The target was a BAG domain-containing protein from Capitella teleta: MDSFNDSGYFPGNEDLCVDLEGRLVELEEKASKVKHALQLVKGMITTIEREVEQDEGRSSSKEKWIASVERLAKVYFKRNQLQTARDQVLEEIQEVYTELDNITE

The starting design was a 75-residue minibinder: MEEELEELYDEAIKILKKASGKEAAKVFIAIARLAAELTLAEKKGASEEEIEKLQEEFQKLLQEAIKKFIDEDKQ

The predicted pose of the binder on its target:
């Protein structure tokens, strides 16, 4: 539902669009890699949570139970790092879409 | 602030050595999650307000654990 600009045709915008679309491809590849890493880490979390719950602190060595909890904290930290990276990549993708919309509108 | 996280962590370990059971496991899983959140917030340079809220939540969980799992051992 866009009307034409009063200045008409802008011949430089096609090169900028190609550049932005190239950047978008790179960002989407990065997002896919982070999504895959998140799936792996979430699987690790599920496994370790189950181990901690099944042990219930009743193992003959409390050190093993404590180590499992400590390992869980480290894996949660990794998940949180990946979630931050995902959010940053998604924000950058949104910025590229916004720039593309500005050019084509 | 790093010293306060270490104190909270040491307290959690002390409680872990005395606690057992399914509910203890769930509380300590929650503590592990909060420790990771606090560590990330400090690394990112989050505001002091955000860090204080996470520390308060951590302490609340520790107090809950002490009340439930340590006080039950009193004679």
């Amino acid at each position: 539902m866009d009307s034409f600009n009063d200045s008409g045709y802008f011949p430089g915008n096609e090169d900028l669009c190609v550049d932005l679309e190239g950047r978008l491809v790179e960002l989407e590849e990065k997002a896919s890699k982070v999504k895959h890493a998140l799936q792996l880490v979430k699987g690790m979390i599920t496994t370790i949570e189950r181990e901690v719950e099944q042990d219930e602190g009743r193992s003959s060595s409390k050190e093993k139970w404590i180590a499992s909890v400590e390992r869980l904290a480290k894996v949660y930290f990794k998940r949180n790092q990946l979630q931050t990276a995902r959010d940053q990549v998604l924000e950058e993708i949104q910025e590229v879409y916004t720039e593309l919309d500005n050019i084509t509108e | 602030m790093e010293e306060e996280l270490e104190e909270l962590y040491d307290e959690a370990i002390k409680i872990l050595k005395k606690a057992s059971g399914k509910e203890a496991a769930k509380v300590f899983i929650a503590i592990a999650r909060l420790a990771a959140e606090l560590t990330l917030a400090e690394k990112k340079g989050a505001s002091e307000e955000e860090i204080e809220k996470l520390q308060e939540e951590f302490q609340k969980l520790l107090q809950e654990a002490i009340k439930k799992f340590i006080d039950e051992d009193k004679q």

No experiments stand behind the structures or binding outcomes here; all are computed predictions.

With Y9→I in the first trial, the predicted affinity of the binder for the target fell sharply. Y9, on the binder's first helix, had rested against the target's E70 and hydrogen-bonded to it. An isoleucine side chain cannot make that bond, which may be why the variant had no reliable placement on the target. The starting design remained the parent, the best design so far and the basis for the next trial.

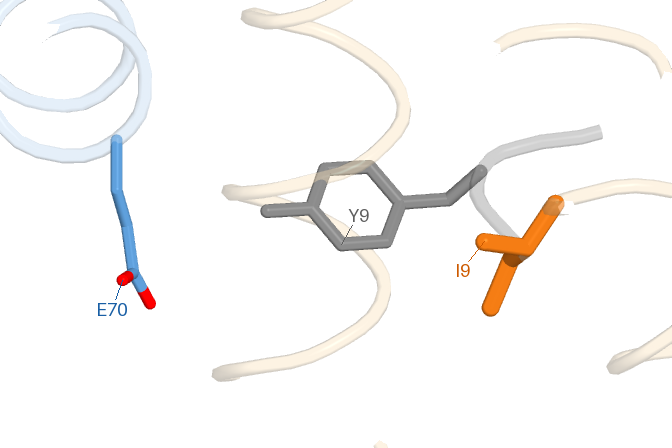
Y9→I beside the target's E70, with the old side chain in gray, the new one in orange and target residues in blue. Here and below, any dashes link polar atoms that lie close in one sampled model; some don't hold up in repeat predictions, and the text doesn't count them.

The Y9→H + I13→R + S20→K variant was predicted to be far less able to bind than the parent. Besides the Y9 contact, these substitutions affected I13, which grazed the target's I66 and E70, and the loop residue S20, which lay against the target's G57. No convincing complex emerged, so the damage could not be assigned to any one change.

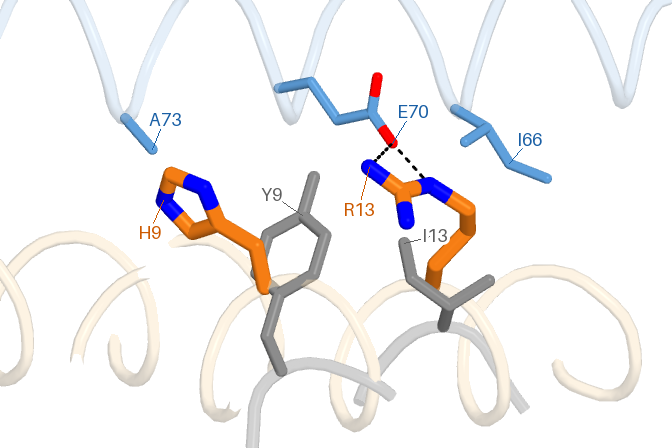
I13→R and Y9→H with the target's I66, E70 and A73.

Following E23→V, the binder was expected to bind much less tightly. E23 sat near the start of the binder's second helix and had no lasting contact with the target, yet the variant could not be placed with any certainty. The contacts did not explain this result.

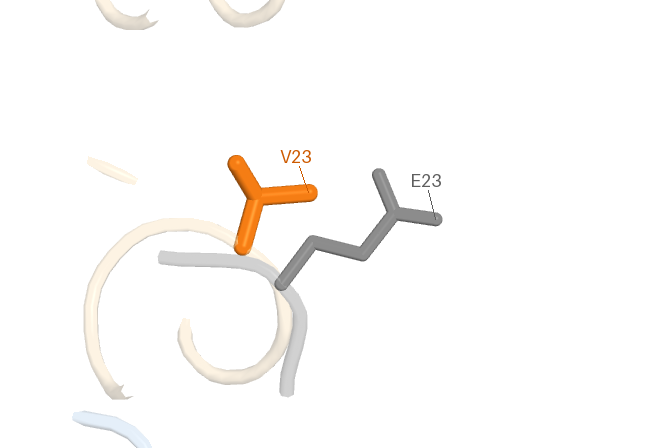
E23→V laid onto the parent's pose, with no target residue close enough to draw.

With I13→V + A19→M + I29→A, computed affinity dropped steeply, and the binding arrangement became uncertain. In the parent, the backbone of loop residue A19 hydrogen-bonded to the target's K62, while I29 on the second helix nestled among the target's E49, V52, E53 and L72. Alanine would fill much less of that space, a plausible cost, although it was not tested alone.

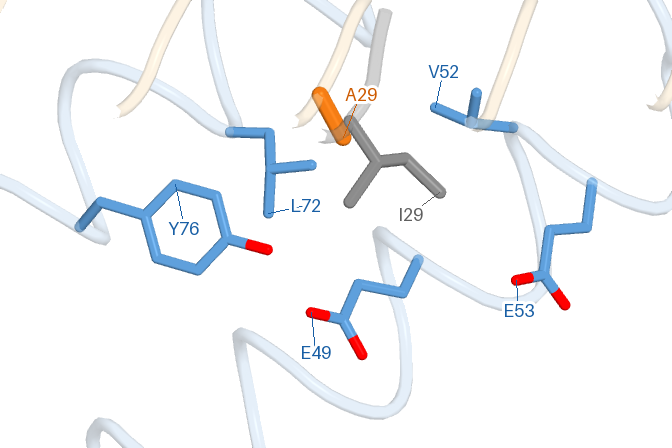
I29→A laid onto the parent's pose, among the target's E49, V52, E53, L72 and Y76.

The I13→P + K26→E + R33→Q variant was modelled as a far poorer binder, with no dependable position on the target. Proline tends to break helices and could have distorted the first one. K26→E put a negative charge near the target's E53, which the lysine had brushed, and R33→Q replaced a side chain that leaned on the target's Y76. Any of these could have contributed.

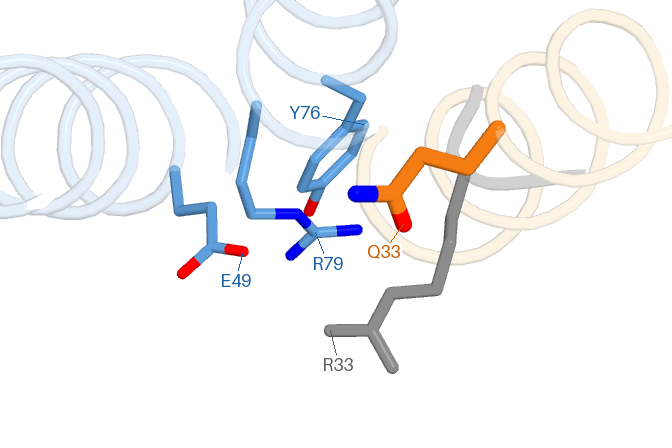
R33→Q laid onto the parent's pose, near the target's E49, Y76 and R79.

Following K17→R + R33→K + E37→D, the binder was predicted to bind more tightly, and this variant became the parent. Each substitution kept its charge but changed its reach. On the first helix, R17 retained the contact with the target's I66 and added a salt bridge to its E63. On the second, the shorter D37 hydrogen-bonded to the target's N80, which E37 had only skimmed.

The binder's K33 behaved much as arginine had, lying against the target's Y76 and close to the like charge of its R79. The binder's K43 also picked up a contact with the target's F77. The new polar interactions offered a likely explanation, but no single substitution could take the credit.

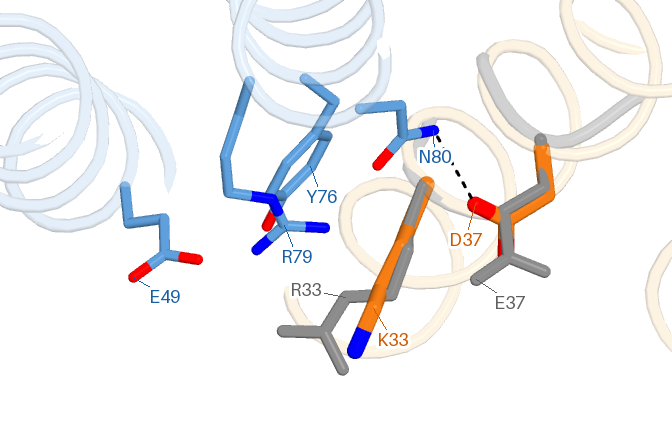
R33→K and E37→D with the target's E49, Y76, R79 and N80.

With I29→K, predicted affinity fell below that of the new parent. The lysine still touched the target's E49 and L72 and even formed a salt bridge with its E53, but lost contact with its V52. The binder's F28 and A32 also came away from the target's V69 and L72, respectively. The charge pair apparently did not repay the lost hydrophobic packing.

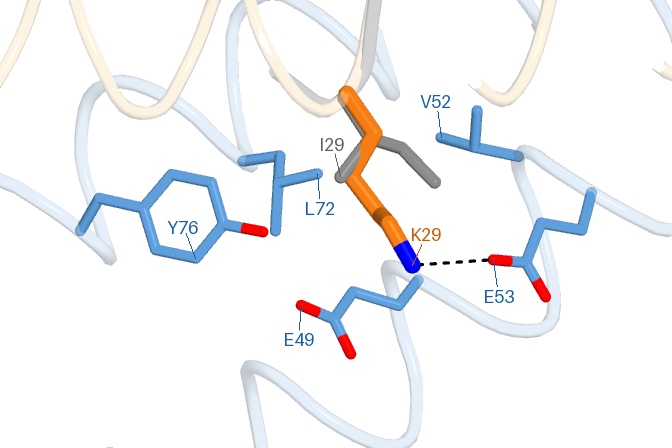
I29→K among the target's E49, V52, E53, L72 and Y76.

The A19→W + I29→R + D37→Y variant was expected to be much less able to bind, and it yielded no trustworthy complex. It put a charge at binder position 29 again, added a bulky ring to the loop and removed the aspartate that bonded to the target's N80. Their separate effects could not be untangled.

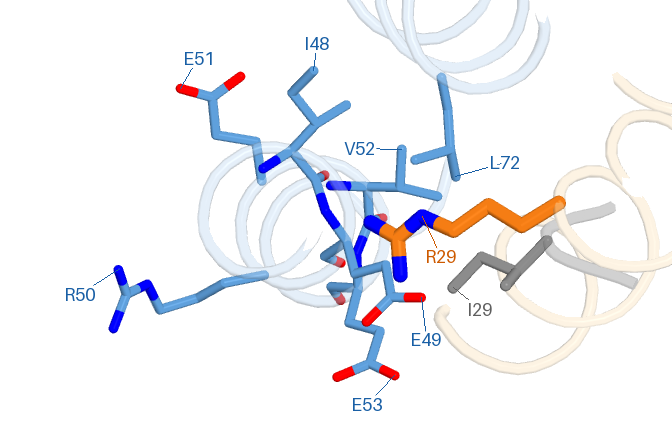
I29→R laid onto the parent's pose, with target residues including E49, V52, E53 and L72.

Following L16→Q + A19→K + L40→I, the binder was predicted to hold the target far more weakly. L16, on the first helix, had sat against the target's W65, I66 and V69, a hydrophobic patch likely to suit polar glutamine poorly. A19→K brought a positive charge near the target's K62, and L40→I reshaped a side chain that met its F77 and N80. Without a well-defined complex, these remained possible causes only.

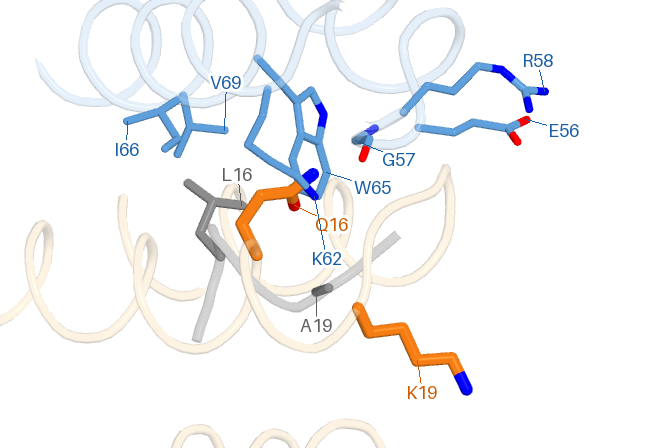
L16→Q and A19→K laid onto the parent's pose, with target residues including K62, W65, I66 and V69.

With L40→H, predicted affinity rose, and the substitution was carried forward. Leucine at this second-helix position had contacted the target's F77 and N80. Histidine kept both, reached the target's Q81 and hydrogen-bonded to its T84. A ring that can both pack and hydrogen-bond seemed well matched to a site where an aromatic residue sits among polar ones. The gain came even though the binder's S20 and F28 lost packing against the target's G57 and V69.

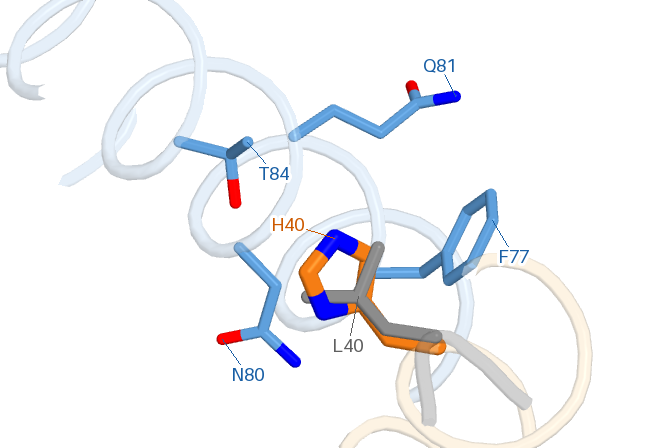
L40→H with the target's F77, N80, Q81 and T84.

The A19→K + G21→A + I29→Y variant was computed to bind far less well than this parent, and its position on the target was unresolved. The binder's G21 had made a backbone-to-backbone hydrogen bond with the target's E56. Glycine allows loop shapes that alanine resists, so that bond may have suffered. Tyrosine might also have been too bulky for the space I29 filled, and the new lysine was again at the position facing the target's K62.

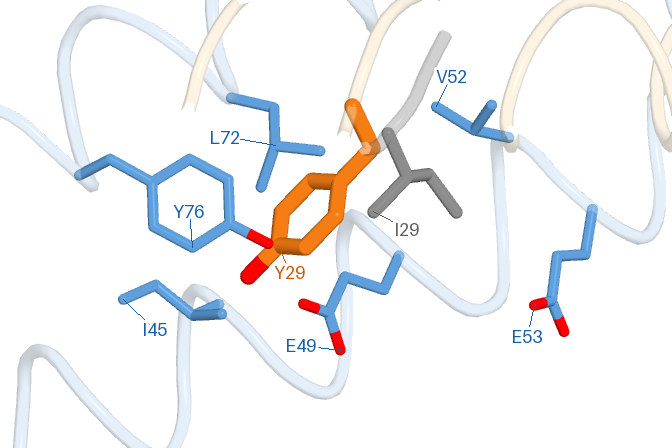
I29→Y laid onto the parent's pose, with target residues including E49, V52, E53 and L72.

Following I13→L + K33→R + A36→P, the binder was expected to bind much more loosely, with no credible bound arrangement. A36 had sat close against the target's Y76 and F77, and proline there could have kinked the second helix along its binding face. That was a reasonable suspect, since binder position 13 was peripheral and arginine had occupied position 33 before, but the trial did not isolate it.

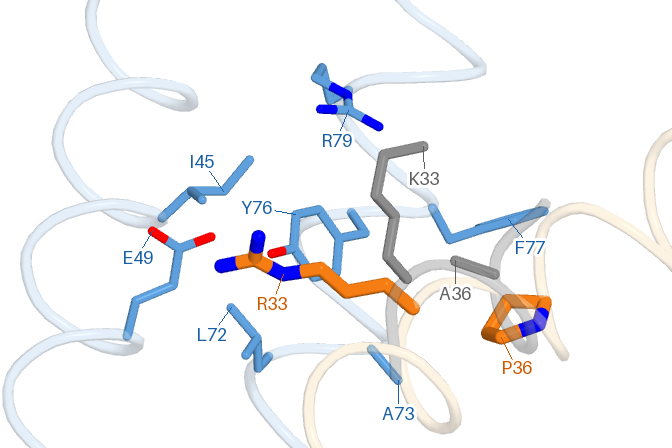
A36→P and K33→R laid onto the parent's pose, with target residues including Y76, F77 and R79.

With Y9→I, now made in the H40 parent, predicted affinity stayed about where it was, and the parent was kept. Y9 had no persistent target contact in this parent's model, and neither did the isoleucine. The same substitution had been very costly when Y9 bonded to the target's E70, which suggested that its price depended on what the tyrosine was doing in each design.

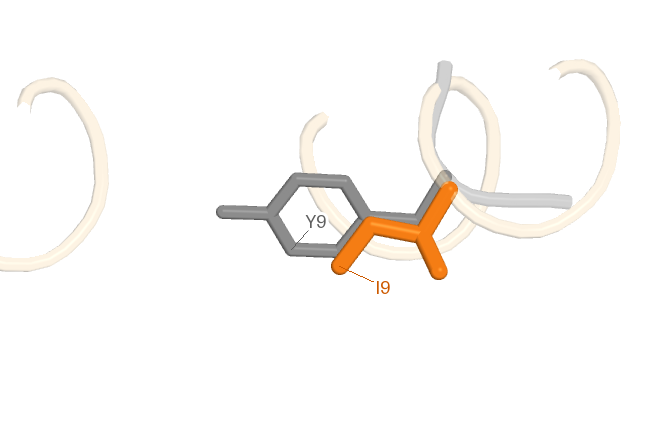
Y9→I, with no target residue near enough to be shown.

The L16→F + F28→Y + A36→V variant was predicted to be far less able to bind, and no clear complex formed in the model. All three side chains grew: position 16 against the target's W65, I66 and V69, position 28 at the edge of its V69, and position 36 against its Y76 and F77. Crowding was a plausible cause, as even hydrophobic surfaces need matching shapes.

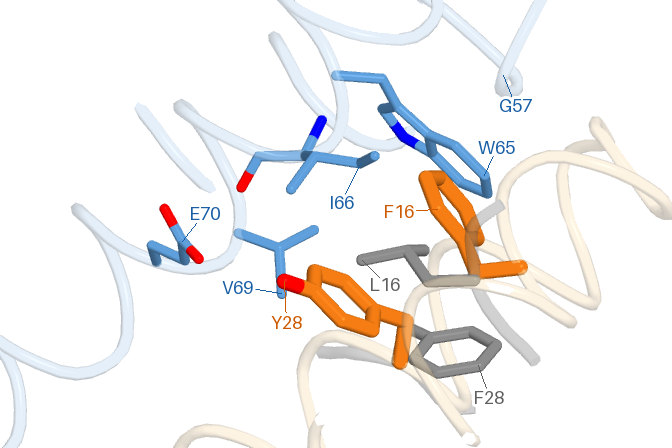
L16→F and F28→Y laid onto the parent's pose, with target residues including W65, I66 and V69.

Following E23→V, this time in the H40 parent, the binder was again expected to bind far less tightly. As before, the glutamate had no regular partner on the target, and the variant could not be reliably positioned. The contacts offered no reason.

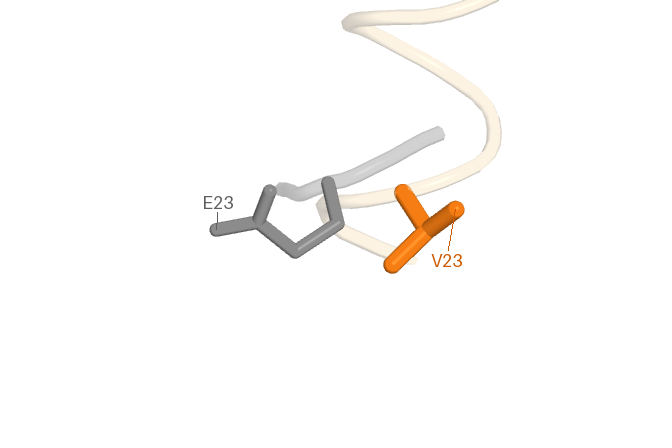
E23→V, with no target residue within drawing range.

With K18→W + A36→M + H40→Y, computed affinity fell a long way, leaving the binding mode in doubt. The binder's K18 had only glanced off the target's K62, but the other two positions were firmly in the interface. Methionine may have overfilled the space beside the target's Y76 and F77, and tyrosine may have been too long to reproduce histidine's bond to its T84.

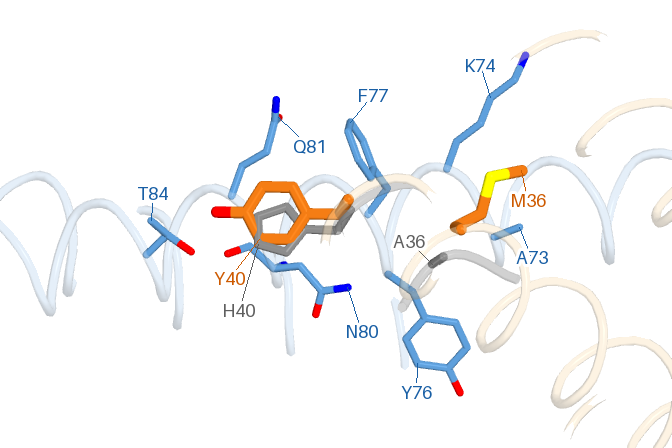
H40→Y and A36→M laid onto the parent's pose, with target residues including Y76, F77, N80 and T84.

The E23→V + F28→A + I29→M variant was predicted to be better able to bind, and it became the parent. Where F28 had made only marginal contact with the target's V69, the much smaller alanine settled against both W65 and V69, perhaps because the second helix could approach more closely. Flexible, nonpolar M29 kept the target's E49, E53 and L72 while giving up its V52. The binder's K33 also no longer sat near the target's positively charged R79.

V23 still made no consistent target contact. Having been very damaging twice on its own, it may simply have been tolerated alongside the other two substitutions, though the contacts did not show why.

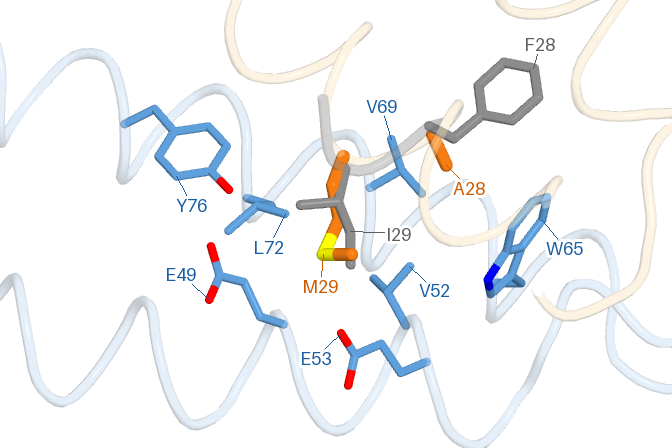
I29→M and F28→A with target residues including E49, E53, W65, V69 and L72.

Following L16→A + A19→Y + K22→R, the binder was modelled as binding much less tightly. None of the new residues held a stable contact, so L16's packing against the target's W65, I66 and V69 disappeared, along with the backbone bonds from L16 and A19 to the target's K62. The binder shifted: its Y9 left the target's E70 and joined I13 against the target's W65, while its R17 traded the target's I66 for a bond to the backbone of S61. Losing the leucine anchor could plausibly have let it slide.

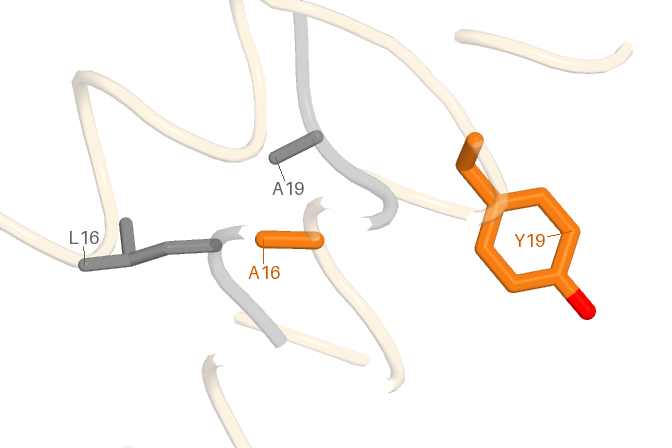
L16→A and A19→Y, with the parent laid onto the new pose and no target residue close enough to draw.

With A24→P + M29→I + L34→A, predicted affinity dropped sharply. The restored isoleucine met the target's E49, V52, L72 and Y76. Binder position 24 swapped a faint contact with the target's W65 for one with its E56, and position 34 stayed out of the interface. The binder's S20 and A25 gained contacts with the target's K62 and E56, but its Y9 lost the target's E70 and its L16 lost the backbone bond to K62. Since isoleucine had served in earlier parents, the proline or the loss of L34 may have altered how the helices sat, though neither was tested alone.

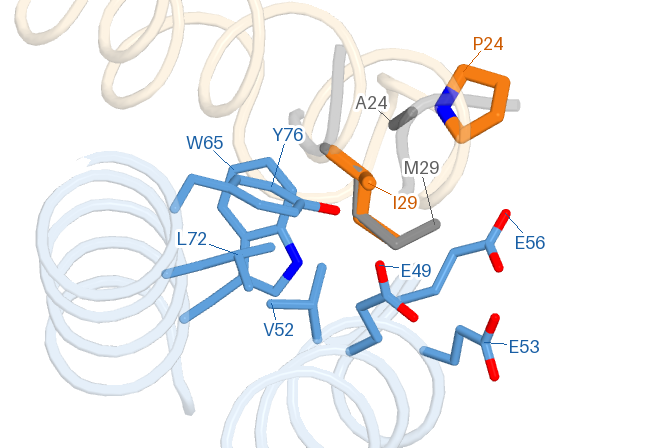
M29→I and A24→P with target residues including E49, V52, E56, W65 and L72.

The best design overall carried K17→R + E23→V + F28→A + I29→M + R33→K + E37→D + L40→H. It had a confidently modelled interface and was predicted to bind far better than the starting design.

Its sequence was: MEEELEELYDEAIKILRKASGKVAAKVAMAIAKLAADLTHAEKKGASEEEIEKLQEEFQKLLQEAIKKFIDEDKQ

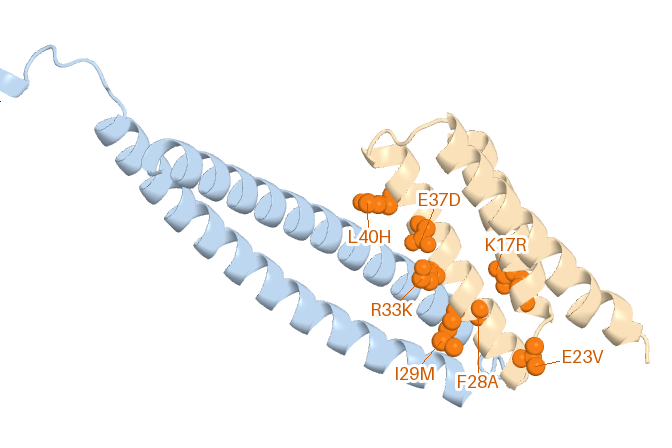
The whole final complex, with the target in pale blue, the binder in pale orange and the side chains that differ from the start as orange spheres.

For this target, the predictions favored a closely fitted nonpolar center. That meant leucine at binder position 16 against the target's W65, I66 and V69, and methionine or isoleucine at 29 against its L72 and nearby glutamates. Small alanines at binder positions 25, 28, 32 and 36 lined the second helix where it met the target's V52, W65, V69, L72, A73, Y76 and F77.

Around that center, they favored polar side chains of suitable reach. The clearest case was the binder's H40, which lay against the target's F77 and bonded to its T84. The binder's D37 and Y9 bonded to the target's N80 and E70, although the tyrosine's value depended on the parent. The binder's R17, K33, T39 and K43 added packing, while the backbones of its L16, A19 and G21 held the target's K62 and E56.

The predictions disfavored lysine at binder position 29, even with a salt bridge, and E23→V on its own. On the weaker evidence of combined substitutions, they also argued against prolines in the helices, replacing L16, enlarging A36 or the loop residues at 19 to 21, and putting alanine, arginine or tyrosine at 29.